# Shaping a nanobody against an anti-sigma factor antagonist

One glycine stands out on our target, an anti-sigma factor antagonist from an unclassified Rhodococcus. It sits in a loop, within an otherwise helical stretch of surface that mixes oily and charged side chains.

The target sequence, possibly one domain of the full protein, is: MNRNHDTRSVEVTTARDGSVLIVSVRGDLDLDSTPMLTAALDRALSQTMPSAVIVDLTEVAFLSSTGMTALIDTHRRIGALAVVSNGPATTRPLMLVGLDEMLSLHADLDTALAAVSS

The starting nanobody (VHH), 122 residues long, is: QVQLVESGGGLVQAGGSLRLSCAASGSDFRIFGMGWYRQAPGKQRELVAVINLSGRITYADSVEGRSTISSDNAKNTVYLQLSSLKPEDTAVYYCNAYVLSLTDEWVFRQYWGQGTQVTVSS

Modelled complex:
Amino acid sequence: MNRNHDTRSVEVTTARDGSVLIVSVRGDLDLDSTPMLTAALDRALSQTMPSAVIVDLTEVAFLSSTGMTALIDTHRRIGALAVVSNGPATTRPLMLVGLDEMLSLHADLDTALAAVSS
Amino acid sequence: QVQLVESGGGLVQAGGSLRLSCAASGSDFRIFGMGWYRQAPGKQRELVAVINLSGRITYADSVEGRSTISSDNAKNTVYLQLSSLKPEDTAVYYCNAYVLSLTDEWVFRQYWGQGTQVTVSS
């Protein structure tokens, strides 16, 4: 067993493009790691309320129902949420359950930016 | 909490058909996706068919053309019609649902039924 692989490790970074908050996630979004995403969102939203949030999941290797709950909660809080997802670990489960339209799912960041900026 | 109850499994000859049903019960919830997985002895659980909130249907390649999923949203029930059954379709069939609890804290959870055995004899 390779102990160097930490499936619970997640890295969350934030950036602004004008009034749009971009939250990038790398690793697994599961029960243990999802609080790091929600904490990063809480901090960013308490500073300056963005006009929209983009959550970039392109480097997410696993998306659990707990991770989906965090995305739904973000959508409820902001209203103008887009999600970037282009791999089987995130796009397939989101489409399977029908969250792809609720969360404004896009294959790349440029498309997501265009959608929330119009 | 949500409970899933399956019915309709049993023994059938190859070439035959079965209709499985799964009803979700409980309070204060919304179903996003509901469907069927199956697990044959010694194999991993695999998708069979799912119908999601938007009405989009996904079938596994192994059952496409031989299965039909449908829903009765008023009853929170999903049906799987299996036809042209083969011995390799022998498995425990599990109902699965992705459910958003609408309590004070909205929680998105995956629920599983107890499973219903489908046995296809040659």
């Amino acid at each position: 067993m390779n102990r160097n692989h930490d499936t619970r490790s997640v890295e969350v970074t934030t950036a602004r493009d004008g009034s749009v908050l971009i939250v990038s996630v790398r690793g697994d979004l599961d029960l243990d790691s999802t609080p790091m995403l929600t904490a990063a969102l809480d901090r960013a939203l308490s500073q300056t309320m963005p006009s929209a949030v983009i959550v970039d999941l392109t480097e997410v290797a696993f998306l659990s129902s707990t991770g989906m709950t965090a995305l739904i909660d973000t959508h409820r809080r902001i209203g103008a949420l887009a999600v970037v997802s282009n791999g089987p670990a995130t796009t397939r489960p989101l489409m399977l359950v029908g969250l792809d339209e609720m969360l404004s799912l896009h294959a790349d960041l440029d498309t997501a930016l265009a959608a929330v900026s119009s | 909490q949500v409970q899933l109850v399956e019915s309709g499994g049993g023994l059938v000859q190859a070439g035959g058909s079965l209709r499985l049903s799964c009803a979700a019960s409980g309070s204060d919830f919304r179903i996003f996706g509901m469907g069927w997985y199956r697990q044959a002895p010694g194999k991993q659980r695999e998708l069979v068919a799912v119908i999601n909130l938007s009405g989009r249907i996904t079938y596994a390649d192994s059952v496409e053309g031989r299965s039909t999923i449908s829903s009765d949203n008023a009853k929170n029930t999903v049906y799987l019609q299996l036809s042209s059954l083969k011995p390799e379709d022998t498995a425990v069939y599990y109902c699965n649902a992705y459910v958003l609890s609408l309590t004070d804290e909205w929680v998105f959870r995956q629920y599983w039924g107890q499973g219903t055995q489908v046995t296809v004899s040659s």

Numbering runs sequentially along each chain and follows no antibody scheme. Every structure here, and every gain, loss or tie, is a computed estimate and not a measurement.

All mutations are in the nanobody's binding loops, CDR1, CDR2 and CDR3. Each trial is compared with the working design, the best candidate up to that point. At first this is the starting nanobody, which cannot be placed reliably on the target.

## Trial 1: F32I

Q: Phe32 in CDR1, with no known contacts yet, becomes a smaller, branched isoleucine. Would ordering F32I give me a better predicted binder?

A: No, a worse one. Its placement stays uncertain, so contacts cannot explain the loss.

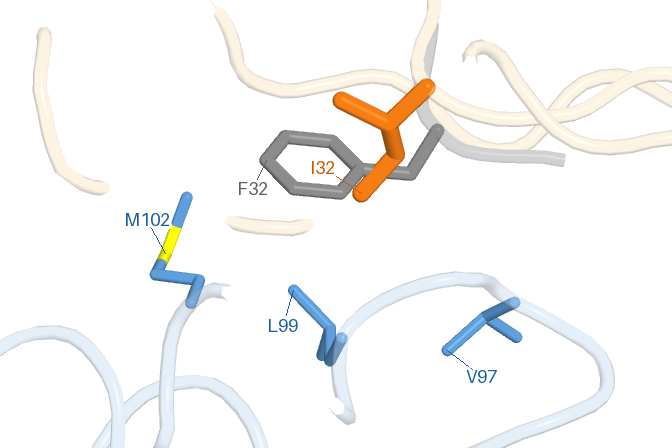
F32I near target Val97, Leu99 and Met102, with the old side chain gray, the new one orange and target residues blue. Throughout, dashed lines are the polar contacts of just the one model drawn; only those that persist from model to model count as bonds in the text.

## Trial 2: F32M, T58L and F108I

Q: Phe32, Thr58 in CDR2 and Phe108 in CDR3, none with established partners, all become aliphatic. Is this predicted to weaken or strengthen binding?

A: It weakens it. No dependable arrangement emerges, and no single mutation can be blamed.

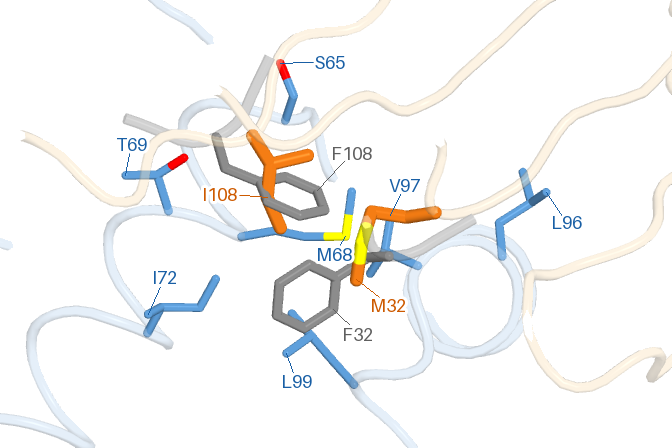
F108I and F32M near target Met68, Ile72, Val97 and Leu99.

## Trial 3: F32I and L53I

Q: Isoleucine replaces both Phe32 and CDR2's Leu53, whose contacts are also unknown. What is the expected binding outcome?

A: Probably diminished binding, as with F32I alone. The nanobody still has no settled position.

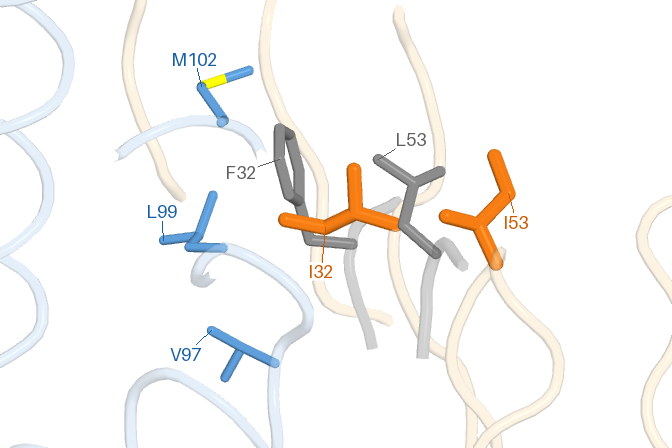
F32I and L53I with target Val97, Leu99 and Met102.

## Trial 4: R56K and T58N

Q: In CDR2, still unplaced, Arg56 becomes another positive residue and Thr58 another polar one. Should I expect a better binder?

A: No, a worse one is predicted, again without a trustworthy structure to explain it.

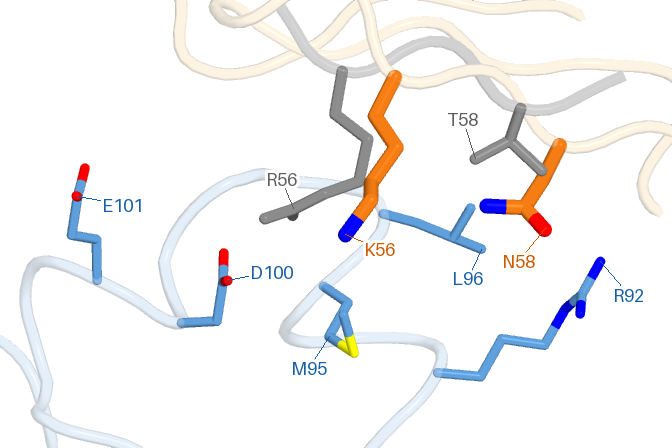
R56K and T58N near target Arg92, Met95, Asp100 and Glu101.

## Trial 5: N52T

Q: Asn52 in CDR2, with no assigned partner, becomes threonine. Does modelled binding weaken or strengthen?

A: It strengthens, and the nanobody now docks convincingly. Thr52 rests against the target's loop glycine, Gly98, and hydrogen-bonds to target Glu101. Threonine probably suits this spot because it offers a hydroxyl to the acid while staying compact enough to approach the loop. N52T enters the working design.

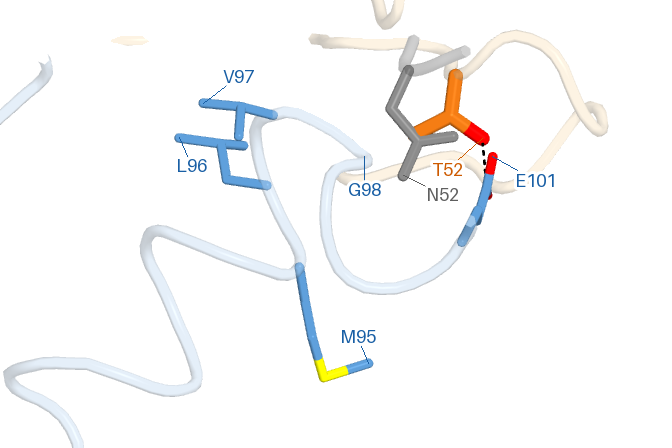
N52T beside target Val97, Gly98 and Glu101.

## Trial 6: F32W, R56H and F108G

Q: Phe32 touches target Leu99 and Met102. Arg56 forms salt bridges with target Asp100 and Glu101, and lies along target Met95, hydrogen-bonding to its backbone. Phe108 covers target Met68, Thr69, Ile72, Val97 and Leu99. What is the expected outcome of tryptophan, histidine and glycine in their respective places?

A: Probably greatly diminished binding, and the docking becomes unreliable. Histidine lacks arginine's reach and steady charge, and glycine leaves an oily patch uncovered. Either could matter, as could the bulkier Trp32.

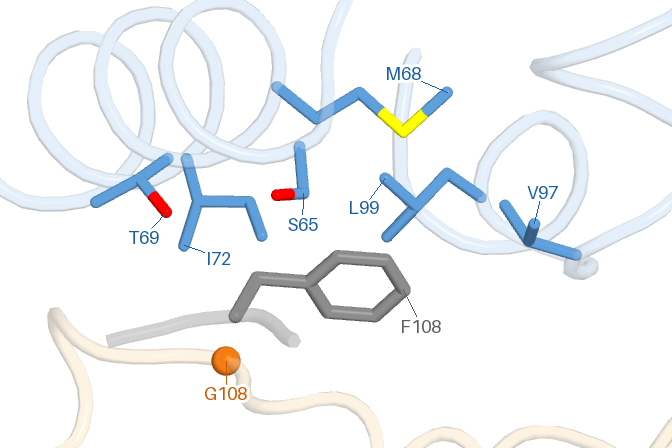
F108G, with the variant laid onto the earlier design's pose, near target Met68, Ile72, Val97 and Leu99.

## Trial 7: S54Q and L100W

Q: Ser54 in CDR2 hydrogen-bonds to target Glu101, and Leu100 in CDR3 leans on target Ile72. Would enlarging them to glutamine and tryptophan give me a better predicted binder?

A: No, a much worse one, with no reliable placement. Tryptophan may crowd the target helix, or glutamine may miss serine's bond; the trial cannot separate these.

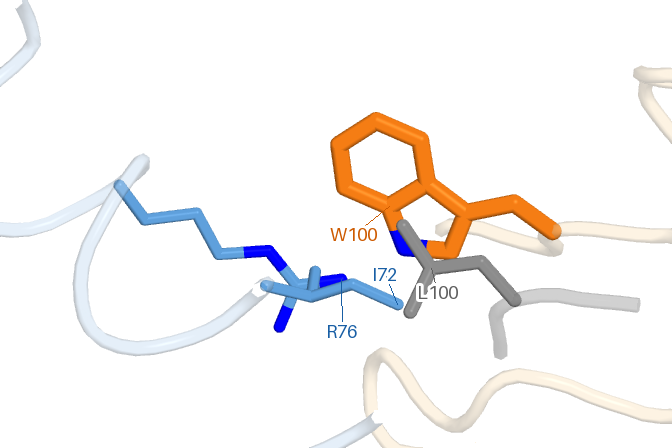
L100W near target Ile72 and Arg76.

## Trial 8: L53F, W106P and F108L

Q: Leu53 grazes target Glu101, CDR3's Trp106 lies against target Arg76, and Phe108 covers the oily patch. Do phenylalanine, proline and leucine, respectively, weaken or strengthen predicted binding?

A: Neither; it is about steady. Phe53 finds no lasting partner and Pro106 only brushes target Thr69 and Arg76. Leu108 keeps target Met68 and Ile72, and its backbone bonds to target Ser65 and Thr69. CDR1 gains contact with target Val97 while Arg56 stops leaning on target Met95, so gains and losses may cancel. Nothing is kept.

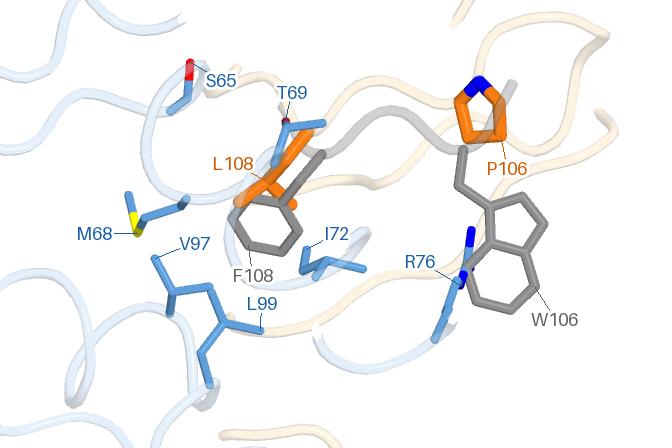
F108L and W106P near target Ser65, Met68, Thr69, Ile72 and Arg76.

## Trial 9: L53V, S54K and R56A

Q: Leu53, Ser54 and Arg56 all border target Glu101, and Arg56 also holds target Met95 and Asp100. What is the expected outcome of changing them to valine, lysine and alanine?

A: Probably much weaker binding, with no clear docking. Alanine cannot form arginine's salt bridges, and a lysine two positions away may be no substitute, though none of the mutations is isolated.

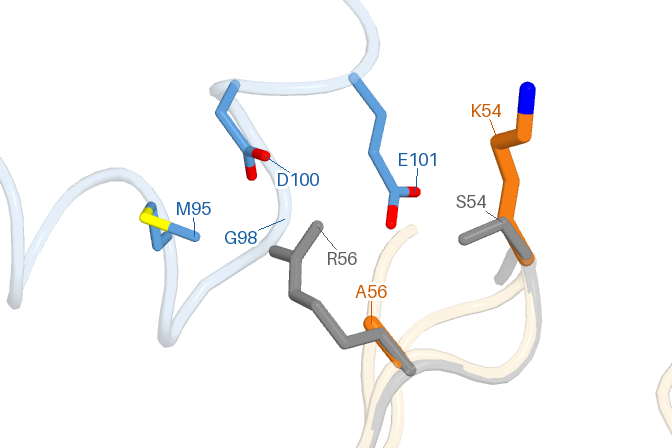
R56A and S54K, with the variant laid onto the earlier design's pose, near target Met95, Asp100 and Glu101.

## Trial 10: T52S and F108V

Q: Thr52, against target Gly98 and Glu101, shrinks to serine. Phe108, on the oily patch, shrinks to valine. Would I get a better predicted binder?

A: No, a far worse one that cannot be placed with confidence. Serine keeps the hydroxyl but lacks threonine's methyl, and valine reaches less far than phenylalanine. Lost packing at either site is plausible.

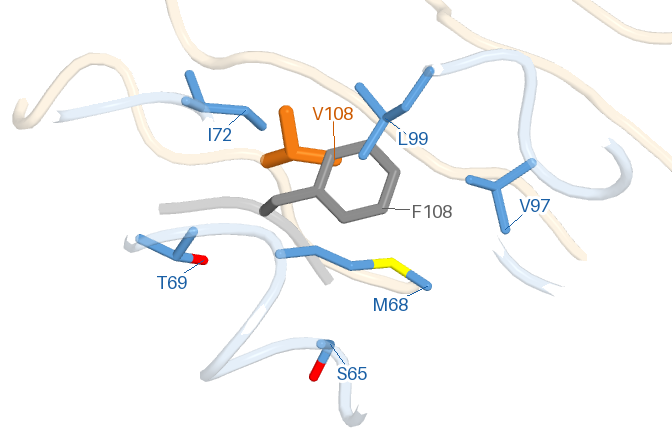
F108V, with the variant laid onto the earlier design's pose, near target Met68, Ile72 and Val97.

## Trial 11: G33S and S54K

Q: Gly33 in CDR1, which just skims target Val97, becomes serine. Ser54, bonded to target Glu101, becomes lysine. Does predicted binding weaken or strengthen?

A: It strengthens greatly. Ser33 nestles against target Val97 and hydrogen-bonds to its backbone. Lys54 lies along target Glu101 and bonds to it through its own backbone. A small hydroxyl likely suits the exposed target backbone, and lysine may suit the acidic surroundings, with Arg56 present this time. The pair shares the credit and joins the working design.

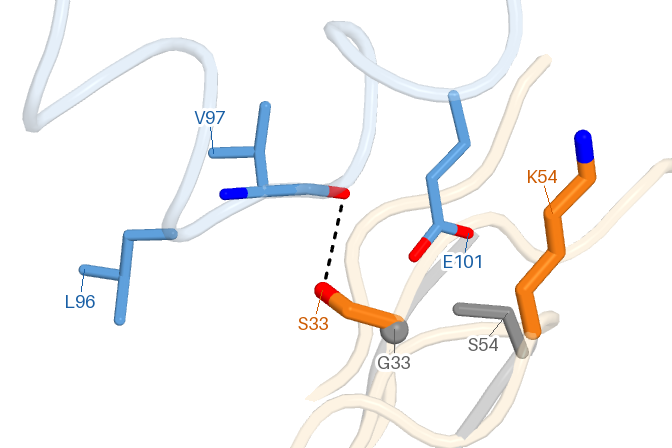
S54K and G33S beside target Leu96, Val97 and Glu101.

## Trial 12: Y98Q and F108L

Q: CDR3's Tyr98 touches target Val97, as does Phe108 within its wider patch. What is the expected outcome of glutamine at 98 and leucine at 108?

A: Probably unchanged binding. Gln98 still reaches target Val97, and Leu108 meets target Ser65, Met68 and Val97. Ser33 trades its packing on target Val97 for a bond to the backbone of target Leu96. Neither aromatic ring seems essential here, but the mutations are not kept.

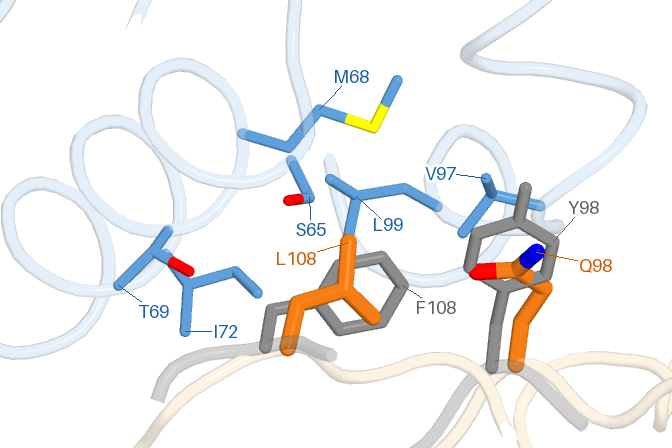
F108L and Y98Q near target Ser65, Met68 and Val97.

## Trial 13: T52Y and L53N

Q: Thr52 fits against target Gly98 and Glu101, and Leu53 grazes the latter. Would tyrosine at 52 and asparagine at 53 give me a better predicted binder?

A: No, a much worse one, and the nanobody shifts. Tyr52 now bonds to target His106 and Thr111, Asn53 has no steady partner, and CDR1 lets go of target Val97 and Met102. The ring is probably too large for threonine's niche. New hydrogen bonds need not mean a better interface.

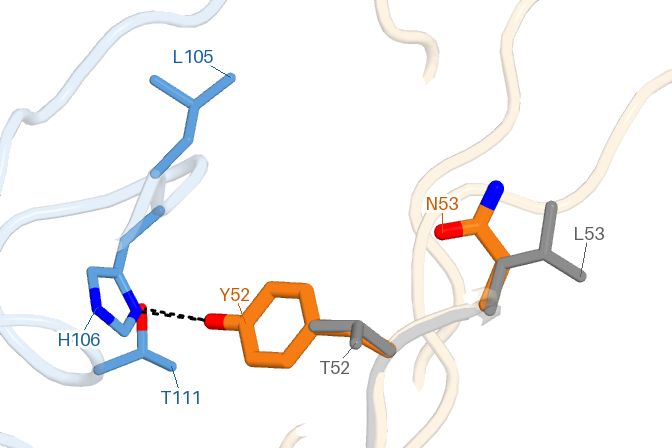
T52Y and L53N, with the old binder laid onto the new pose, near target Leu105, His106 and Thr111.

## Trial 14: R56G, Y98H and W106Q

Q: Arg56 holds target Met95, Asp100 and Glu101, Tyr98 touches target Val97, and Trp106 meets target Arg76. Do glycine, histidine and glutamine, respectively, weaken or strengthen modelled binding?

A: They weaken it sharply, and the placement becomes uncertain. Every replacement of Arg56 has accompanied a loss, which suggests its charge and reach matter, though it has never changed alone.

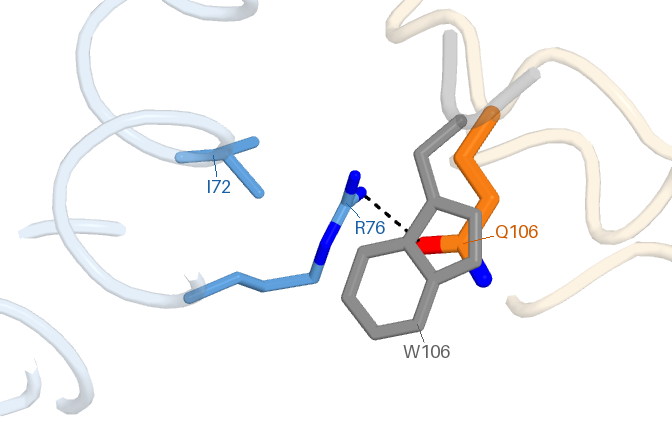
W106Q near target Ile72 and Arg76.

## Trial 15: F108I

Q: Phe108 spans target Met68, Thr69, Ile72, Val97 and Leu99, and its backbone bonds to that threonine. What is the expected outcome of isoleucine here?

A: Probably diminished binding, despite an added bond from Ser33 to the backbone of target Leu96. Ile108 keeps the backbone bond and touches target Ile72 and Val97, but loses target Met68 and Leu99. Leucine reaches Met68 in trials 8 and 12, so shape probably matters here: isoleucine branches closer to the backbone.

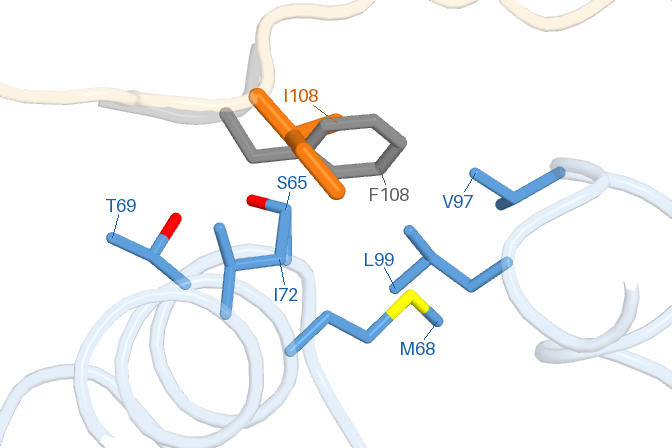
F108I facing target Met68, Thr69, Ile72, Val97 and Leu99.

## Trial 16: W106P and F108L

Q: Trp106, against target Arg76, becomes proline, and Phe108, on the oily patch, becomes leucine. Should I expect a better binder?

A: Yes, a better one is predicted. Pro106 keeps contact with target Arg76, and Leu108 holds target Met68 and Ile72 plus the backbone bond to target Thr69. Elsewhere, Phe32 gains target Val97, Ser33 bonds to the backbone of target Leu96, and Arg56 settles against target Glu101. Smaller CDR3 side chains may let the other loops seat better.

Both mutations enter the working design. Their tie in trial 8 came with L53F and without Ser33 or Lys54, so context appears to matter.

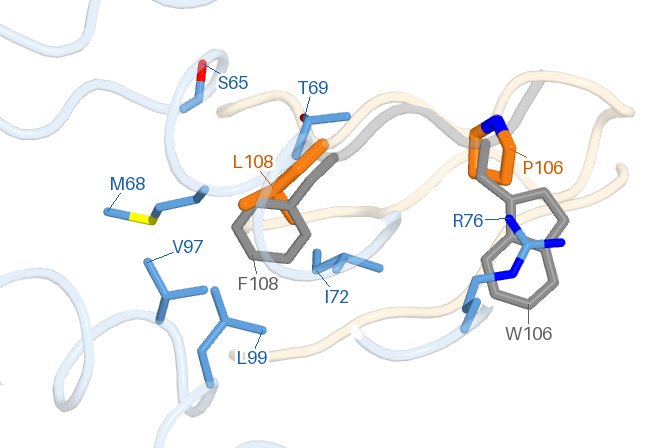
F108L and W106P near target Met68, Thr69, Ile72 and Arg76.

## Trial 17: L53F and D104G

Q: Leu53 only brushes target Glu101, and CDR3's Asp104 has no regular partner. Do phenylalanine at 53 and glycine at 104 weaken or strengthen predicted binding?

A: Neither; it holds about steady. Neither new residue engages the target, which probably explains the tie, although Lys54 loses its backbone bond to target Glu101. The working design stays as it is.

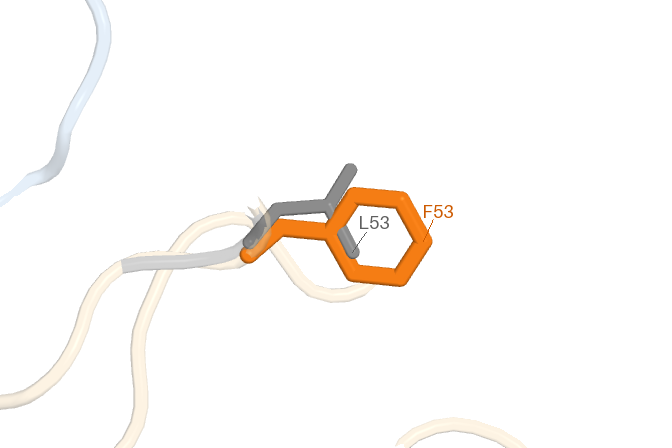
L53F, with no target residue close enough to be drawn.

## Trial 18: F32M, Y98W and E105P

Q: Phe32 touches target Val97, Leu99 and Met102, Tyr98 touches target Val97, and CDR3's Glu105 has no lasting contact. What is the expected outcome of methionine, tryptophan and proline, respectively?

A: Probably improved binding. Trp98 spreads across target Ser65, Met68 and Val97, and Leu108 regains that valine. Met32 keeps only target Met102, and Pro105 skims target Asp73. Ser33 loses its bond to the backbone of target Val97, and Lys54 its backbone bond to target Glu101.

Tryptophan's broader coverage may outweigh these losses, and proline may stiffen CDR3 while removing a negative charge near a target acid. The credit cannot be divided, and all three are carried forward.

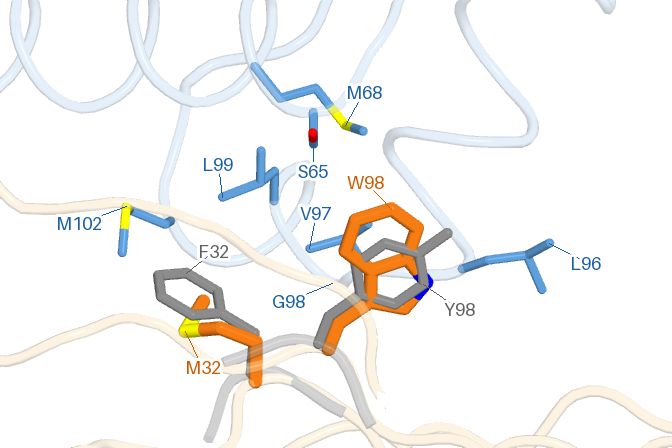
F32M and Y98W near target Ser65, Met68, Val97 and Met102.

## Trial 19: S33I, V107G and L108M

Q: Ser33 bonds to the backbone of target Leu96 and touches target Val97. CDR3's Val107 grazes target Thr69, and Leu108 sits on target Met68, Ile72 and Val97. Would isoleucine, glycine and methionine, respectively, give me a better predicted binder?

A: No, a far worse one, with no dependable docking. Isoleucine lacks serine's hydroxyl, glycine may loosen the loop, and methionine may fit less snugly. Any of these could contribute.

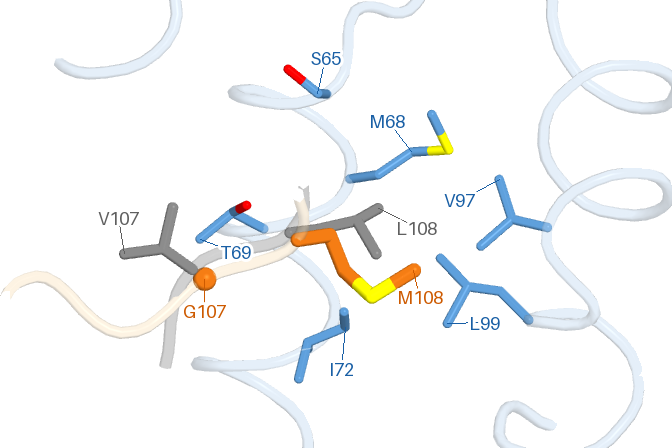
L108M and V107G, with the variant laid onto the earlier design's pose, near target Met68, Thr69, Ile72 and Val97.

## The final design

The best design overall comes from trial 18 and carries F32M, G33S, N52T, S54K, Y98W, E105P, W106P and F108L. It is predicted to bind far better than the start, with a confidently modelled interface.

Its sequence is: QVQLVESGGGLVQAGGSLRLSCAASGSDFRIMSMGWYRQAPGKQRELVAVITLKGRITYADSVEGRSTISSDNAKNTVYLQLSSLKPEDTAVYYCNAWVLSLTDPPVLRQYWGQGTQVTVSS

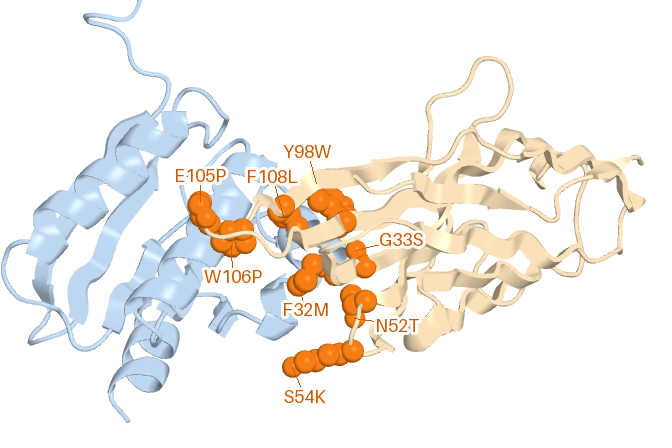
The whole final complex, with the target pale blue, the binder pale orange and side chains that differ from the start as orange spheres.

## What this target wants from a binder

Around target Gly98, Asp100 and Glu101, the predictions favor a compact polar residue with positive neighbors in CDR2. Thr52 is the only gain traced to a single mutation. Arg56 supplies the salt bridges, and Lys54 lies along target Glu101 and bonds to its backbone.

At target Leu96 and Val97, they favor a small hydrogen-bond donor, Ser33. Beside it, the binder's Val50 covers target Leu96 and Met32 meets target Met102.

Over target Met68, Ile72 and Val97, they favor well-fitted hydrophobic side chains from CDR3: Trp98, Leu100 and Leu108, whose backbone also bonds to target Thr69. Proline at 106 is enough to contact target Arg76, while binder positions 53 and 104 appear to contribute little.

The predictions argue against isoleucine at 108 and, less directly, against removing Arg56, putting bulky residues at 33, 52 or 100, or shrinking 108 to valine or glycine. Those latter warnings come from combined mutations, and whether any of these designs really binds remains unknown.